Designing an antibody against FDXACB1

The target was a stretch of human ferredoxin-fold anticodon-binding domain-containing protein 1 (FDXACB1). Its binding site combined a loop carrying two neighboring lysines, the start of a helix, and several strands that offered hydrophobic side chains and an arginine.

Target sequence: LYPPCYVHDVSFWIDQKKGFDELEFHTVARAVSQDTIISIQFLSRFQHPKTQQVSLCYRLTYQTCDKALTQQQVASMQSQFRKEIQQHLYVIPR

The binder was an antibody Fv, the paired variable domains of a heavy and a light chain.

Starting design: VH: QVQLVQSGAEVKKPGATVKISCKVSGYTFDDYYMHWVQQAPGKGLEWMGRVDPYDGETKYDPKFQGRVTITADTSTDTAYMELSSLRSEDTAVYYCARDYYPDISYYRYFDYWGQGTLVTVSS VL: DIVMTQSPDSLAVSLGERATINCKSSQSVLYHADNKNYLAWYQQKPGQPPKLLIYYASTRESGVPDRFSGSGSGTDFTLTISSLQAEDVAVYYCQQYYGHPTFGQGTKLEQL

Folding the sequences together gives this model.
């Protein structure tokens, strides 16, 4: 018997002057999800050839071992996470 | 030629405040962060914090938060570090250091350093 | 905070001989987004500020002699001076910049 597992990707433009604080990214993910995000996987880096802007893409896996998660709960966590990283990490979600 | 020139040595009493300046030349001041690093006598290096001269944004090491204020004045191309409530263990050489503008990193290494400013805290 | 531990604390090496200084981080400083190790090495002589030698673990700063090289990945790093010169007597520091900058405690390199 497996708890449901939900996967959501997040991609965003970083502020190259301010930089991207990956440790804080993990901290925000754990805080917003109350440790429900069990895996954060880097997927890709893209540098726009004309503007030189850089975007990053991460895959988030939501799962618990002792609670049933609904798709709606996960969607809410993902939405809040996107807002929090914009506010705390100077990123622009795509 | 990139130069970071710091203000001269200071002697302070416990409880006082010191403000050290770091005047830059040879590059565009508001394009790089300015960091401050403490080195106590016979000890290693300890990062205190930094300022973005462009918008005044700061970040501080928790060890110094509440006592340190780092500022930048783009009209004079000068950064400042102010340390309050001085104690004897704050006796140290203080360096300003410029970071190299990175690709995507939030934290950086330091390519140019000021000459250092000795602050002595004694009763 | 990422704790940086250097070994040895001091080292004596004859001129022309190889010097090896180790640095270990309490967590990986390999940044997977660009696949670089966020690790720098500095040389500090008495009465002078630190001087950058190596960044991204293995890239020499401009003007740094070839005898200085950096290696390692993740948590274990090494600074090597292939043939010690008298002017290389100094204290050497590693520094991570993956998170809040922290420095190793320093390694004093002396001429034997």
């Amino acid at each position: 018997l497996y708890p449901p597992c939900y996967v959501h990707d997040v991609s965003f433009w970083i502020d190259q002057k301010k930089g991207f604080d990956e440790l804080e990214f993990h901290t925000v993910a754990r805080a917003v999800s109350q440790d429900t995000i069990i895996s954060i996987q880097f997927l890709s880096r893209f540098q726009h050839p004309k503007t030189q802007q850089v975007s990053l893409c991460y895959r988030l896996t939501y799962q618990t071992c002792d609670k049933a998660l609904t798709q709606q709960q996960v969607a809410s966590m993902q939405s809040q996470f996107r807002k929090e990283i914009q506010q705390h990490l100077y990123v622009i979600p795509r | 030629q990139v130069q970071l020139v710091q203000s001269g040595a200071e002697v302070k009493k416990p409880g006082a405040t010191v403000k050290i300046s770091c005047k830059v030349s040879g590059y565009t001041f508001d394009d790089y962060y300015m960091h401050w690093v403490q080195q106590a006598p016979g000890k290693g290096l300890e990062w205190m914090g930094r300022v973005d001269p462009y918008d005044g944004e700061t970040k501080y090491d928790p060890k110094f938060q509440g006592r340190v204020t780092i500022t930048a004045d783009t009209s004079t191309d000068t950064a400042y570090m102010e340390l309050s409530s001085l104690r004897s263990e704050d006796t140290a050489v203080y360096y300003c250091a410029r970071d190299y503008y990175p690709d995507i990193s939030y934290y950086r290494y330091f390519d140019y350093w000021g000459q250092g400013t000795l602050v002595t805290v004694s009763s | 905070d990422i704790v940086m531990t250097q070994s040895p604390d001091s080292l004596a090496v004859s001129l022309g001989e190889r010097a090896t200084i180790n640095c270990k981080s309490s967590q990986s400083v390999l940044y997977h987004a660009d696949n670089k190790n966020y690790l720098a090495w500095y040389q500090q002589k008495p009465g002078q500020p630190p001087k950058l030698l190596i960044y991204y673990a293995s890239t020499r700063e401009s003007g740094v002699p070839d005898r200085f090289s950096g290696s390692g990945s993740g948590t274990d790093f090494t600074l090597t001076i292939s043939s010690l010169q008298a002017e290389d007597v100094a204290v050497y520091y590693c520094q991570q910049y993956y998170g809040h900058p922290t420095f190793g405690q320093g390694t004093k390199l002396e001429q034997l």

All structures and binding outcomes here were estimated by computation, and none was measured. Residues are numbered sequentially along each chain rather than by an antibody scheme, and the binder's are labeled heavy or light. Each round tested a mutation on the working design, the highest-ranked variant up to that point.

Round 1. Heavy Ile104Phe changed a CDR-H3 residue that rested against target Ile14 and shared a backbone hydrogen bond with target Phe20. The predicted interface was probably less stable, so isoleucine stayed. Phenylalanine kept both contacts and also reached target Arg45 and Leu56, but heavy Tyr33 lost a hydrogen bond to the target Lys17 backbone, and light His32 came away from target Phe42. The bulkier ring may have fitted only by shifting other parts of the interface.

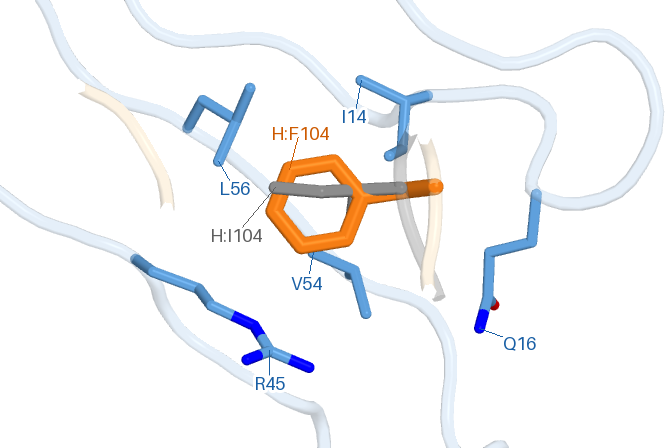
Heavy Ile104Phe is shown with the old side chain in gray, the new one in orange, and target Ile14, Gln16, Arg45, Val54 and Leu56 in blue. Throughout, dashed lines are the polar contacts of just the one model drawn; a bond that most other predictions lack is treated as absent in the text.

Round 2. Light Gly99Asn added a side chain in CDR-L3, where glycine had only grazed target Leu23. The computed verdict was strongly destabilizing for binding, and the mutation was dropped. The variant could not be placed on the target with confidence, so its contacts offered no explanation. Glycine allows backbone shapes that other residues find harder to adopt, and this loop may have needed that freedom.

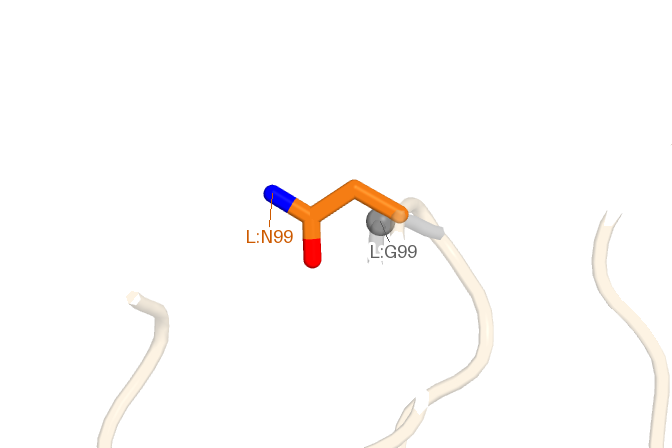
Light Gly99Asn is shown with the earlier binder overlaid on the variant's pose.

Round 3. Heavy Tyr107Trp enlarged a CDR-H3 aromatic residue that made faint contact with target Asp21. The variant was predicted to be a stronger binder and became the working design. Tryptophan formed a hydrogen bond to that aspartate, although light His32 stopped packing against target Phe42. The indole NH was probably better placed to reach the carboxylate than the tyrosine hydroxyl had been.

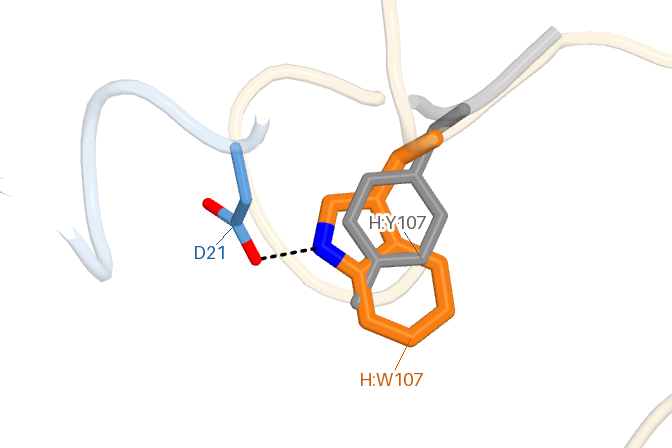
Heavy Tyr107Trp is shown beside target Asp21.

Round 4. Heavy Asp52Glu lengthened a CDR-H2 side chain that formed salt bridges with both target Lys17 and Lys18. The modelled effect on binding was highly unfavorable, and aspartate was retained. No reliable bound arrangement emerged. Since the charge was unchanged, the likely problem was geometry: one extra methylene may have carried the carboxylate past the spot where it could serve both lysines.

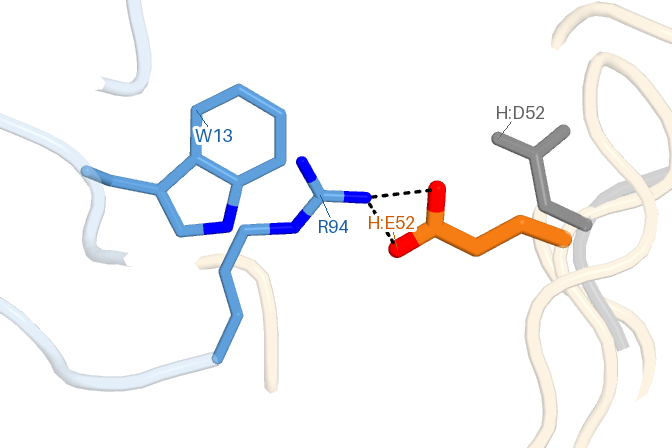
Heavy Asp52Glu is shown with target Trp13 and Arg94, with the earlier binder overlaid on the variant's pose.

Round 5. Light Gln27Thr shortened a CDR-L1 residue that brushed target Leu23. It did little to move predicted binding and was not carried forward. Threonine had no consistent contact with the target, while elsewhere heavy Ile104 reached target Arg45 and light His32 gained a hydrogen bond to target Glu22. The position seemed too peripheral for this swap to matter.

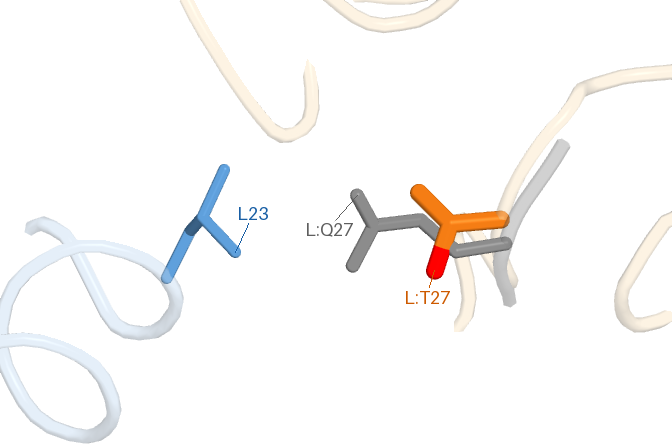
Light Gln27Thr is shown near target Leu23.

Round 6. Light His32Tyr put a larger ring on a CDR-L1 residue whose backbone hydrogen-bonded to target Glu22. The resulting interface was computed to be less stable, so histidine stayed. Tyrosine preserved the bond and packed against target Phe42, and the heavy chain gained packing on target Lys18 and Arg45. However, neighboring light Ala33 lost its backbone hydrogen bond to target Glu22. Making room for the ring may have strained the loop, outweighing the added contacts.

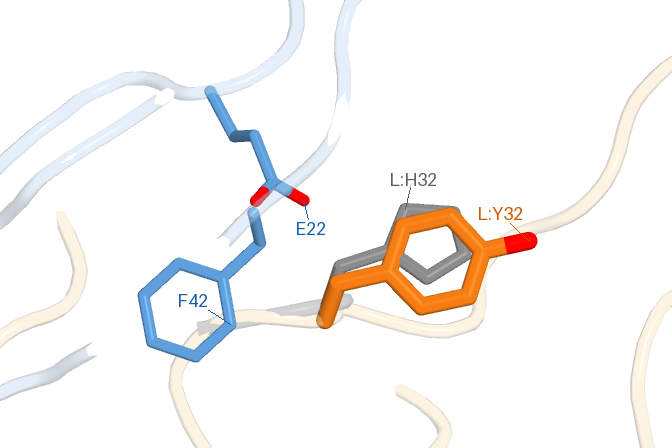
Light His32Tyr is shown with target Glu22 and Phe42.

Round 7. Heavy Asp103Ser removed a negative charge from CDR-H3, at a position just within reach of target Gln16 and Arg45. The prediction was severely destabilizing for binding, and the mutation was set aside. The variant had no dependable placement on the target, and the sparse original contacts did not explain so large a loss. Aspartate may have contributed by attracting the arginine or by holding its own loop in shape.

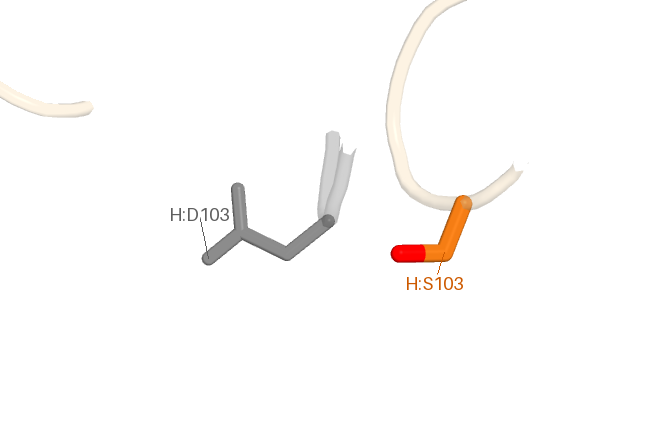
Heavy Asp103Ser is shown with the earlier binder overlaid on the variant's pose.

Round 8. Heavy Tyr54Glu placed an acid in CDR-H2, where tyrosine had skimmed target Lys17. This variant was predicted to be a far stronger binder and became the working design, with heavy Trp107 already in place. Glutamate made a salt bridge with the lysine. Heavy Ile104 also gained packing on target Leu56, and light His32 a hydrogen bond to target Glu22. The benefit probably came from giving a positive patch another complementary charge in place of a mostly idle ring.

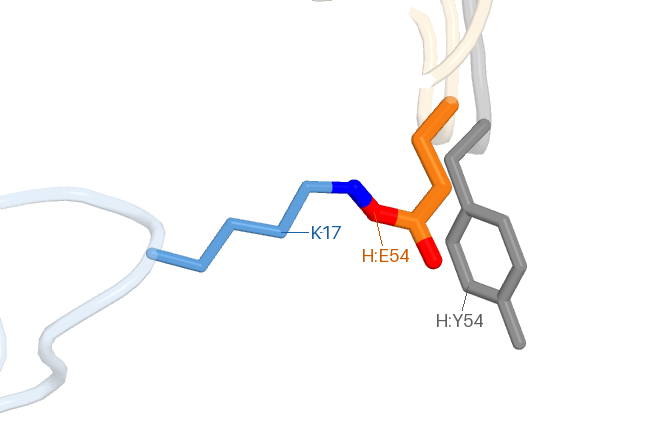
Heavy Tyr54Glu is shown beside target Lys17.

Round 9. Light Ala33Val enlarged a CDR-L1 residue that sat against target Phe42 and Leu56 and hydrogen-bonded through its backbone to target Glu22. The computed binding verdict was about neutral, so the working design stood. Valine kept the packing but lost the hydrogen bond. Its light chain neighbors gained packing on target Phe20 and Phe42, while heavy Asp103 lost a salt bridge it had by then formed with target Arg45, and heavy Ile104 left target Leu56. These gains and losses may have cancelled out.

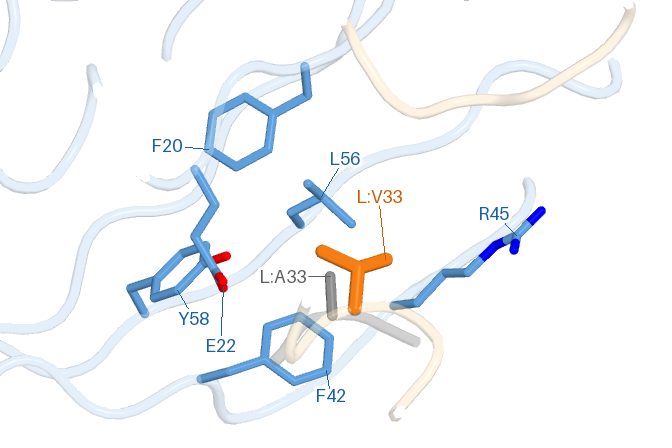
Light Ala33Val is shown among target Phe20, Glu22, Phe42, Arg45, Leu56 and Tyr58.

Round 10. Heavy Ile104Ala trimmed the side chain that now lay against target Ile14 and Leu56. It impaired predicted binding and was discarded. Alanine retained the backbone hydrogen bond with target Phe20 but neither hydrophobic contact, and the salt bridge from heavy Asp103 to target Arg45 disappeared. Together with the phenylalanine result, this suggested a surface suited to a medium-sized hydrophobic group.

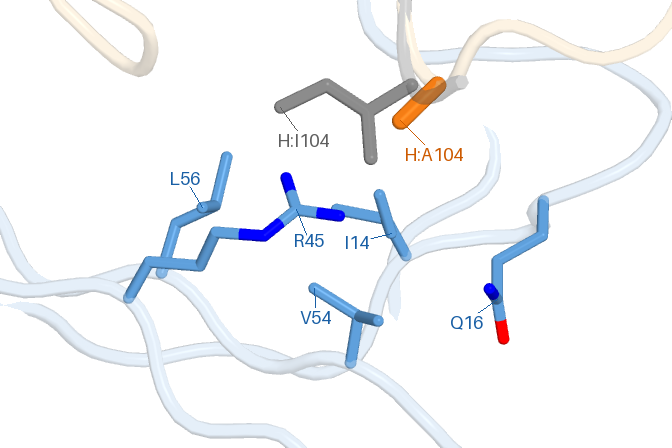
Heavy Ile104Ala is shown with target Ile14, Gln16, Arg45, Val54 and Leu56.

Round 11. Light Tyr31Lys replaced a CDR-L1 residue that hydrogen-bonded to the target Phe20 backbone and leaned on target Glu22. The modelled interface was far less stable, and tyrosine was kept. Lysine made both of the same contacts, but the heavy chain lost its Tyr106 backbone bond with target Phe20 and its Ile104 packing on target Leu56. A bond to the target Lys18 backbone also passed from heavy Tyr33 to heavy Arg108. The rigid ring may have braced CDR-H3 in a way that a flexible, charged side chain could not.

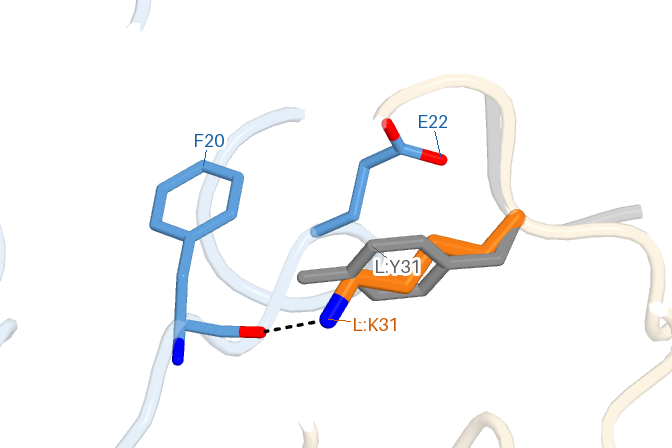
Light Tyr31Lys is shown with target Phe20 and Glu22.

Round 12. Light Ala33Pro returned to the alanine that touched target Phe42 and Leu56 and made a backbone hydrogen bond to target Glu22. The computed verdict was stabilizing for binding, and proline joined the working design. It gave up that bond, made another through its backbone to target Arg45, and extended its packing to target Phe20. Heavy Ile104, light Tyr31 and light His32 all gained packing too. Proline's ring probably filled the hydrophobic patch while restraining the loop more than alanine or valine could.

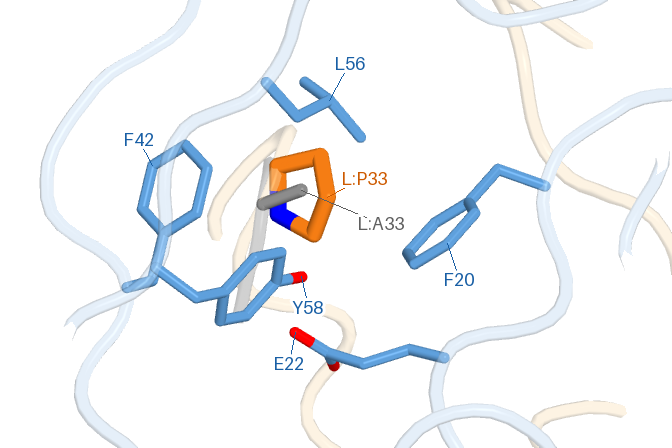
Light Ala33Pro is shown among target Phe20, Glu22, Phe42, Leu56 and Tyr58.

Round 13. Heavy Tyr33Gln changed a CDR-H1 residue that by now had only marginal contact with target Lys17 and Lys18. The variant was expected to bind about as well as the working design and was not adopted. Glutamine found no lasting partner on the target. Heavy Tyr101 gained hydrogen bonds to the backbone of target Gln16 and Lys17, while heavy Tyr106 lost contact with target Tyr90. The original ring apparently supplied little that its neighbors could not replace.

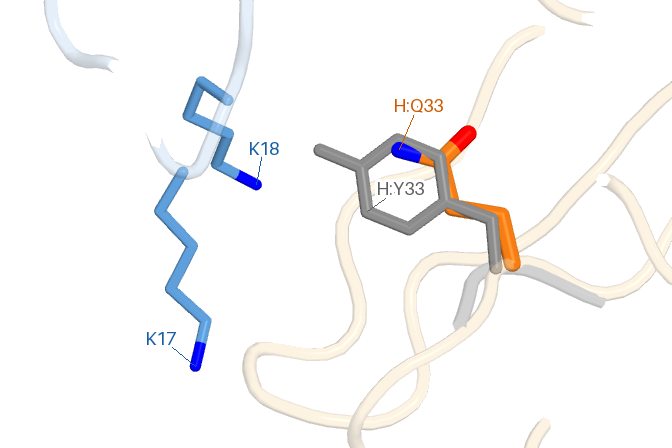
Heavy Tyr33Gln is shown near target Lys17 and Lys18.

Round 14. Heavy Glu57Ile put a hydrophobic residue in CDR-H2, where glutamate had a salt bridge with target Lys18 and a hydrogen bond to target Tyr90. The predicted effect on binding was roughly neutral, and glutamate remained. Isoleucine merely brushed those two residues, while heavy Tyr33 and Tyr101 gained hydrogen bonds to the backbone of the target's loop. The lost salt bridge may have been dispensable because heavy Asp52 and Asp55 already engaged the same lysine.

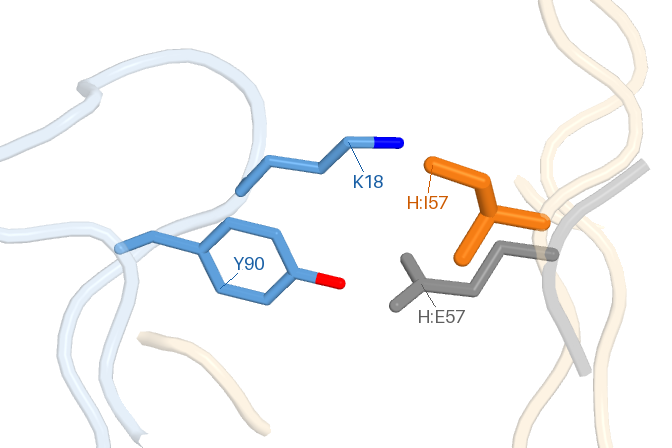
Heavy Glu57Ile is shown with target Lys18 and Tyr90.

The best design overall combined heavy Tyr54Glu/Tyr107Trp with light Ala33Pro. It ranked far above the start in predicted binding, and its interface was modelled with confidence.

Final design: VH: QVQLVQSGAEVKKPGATVKISCKVSGYTFDDYYMHWVQQAPGKGLEWMGRVDPEDGETKYDPKFQGRVTITADTSTDTAYMELSSLRSEDTAVYYCARDYYPDISYWRYFDYWGQGTLVTVSS VL: DIVMTQSPDSLAVSLGERATINCKSSQSVLYHPDNKNYLAWYQQKPGQPPKLLIYYASTRESGVPDRFSGSGSGTDFTLTISSLQAEDVAVYYCQQYYGHPTFGQGTKLEQL

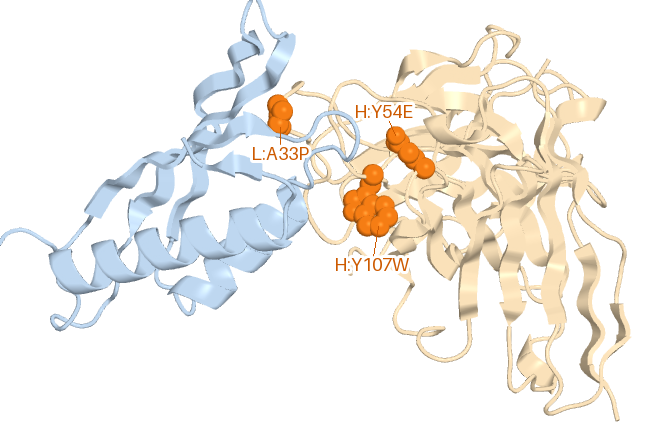
The final complex is shown with the target in pale blue, the binder in pale orange, and the side chains that differ from the start as orange spheres.

The predictions favored a binder that met target Lys17 and Lys18 with a cluster of acids: a short aspartate at heavy 52 and a glutamate at heavy 54, alongside the untested heavy Asp55. They also favored aspartate at heavy 103, near target Arg45, and tryptophan at heavy 107 as a hydrogen bond donor to target Asp21. On the hydrophobic surface around target Ile14, Phe42 and Leu56, isoleucine at heavy 104 and proline at light 33 fared best. Light Tyr31 and His32 were the preferred partners around target Phe20 and Glu22.

The same predictions argued against lengthening heavy Asp52, replacing heavy Asp103 with serine, shrinking heavy Ile104 and probably enlarging it. In the light chain they disfavored lysine at 31, tyrosine at 32 and asparagine in place of Gly99. Light 27, heavy 33 and heavy 57 tolerated the substitutions tried. Contacts alone were an incomplete guide, since a salt bridge could be spared while some residues that scarcely met the target were best left unchanged.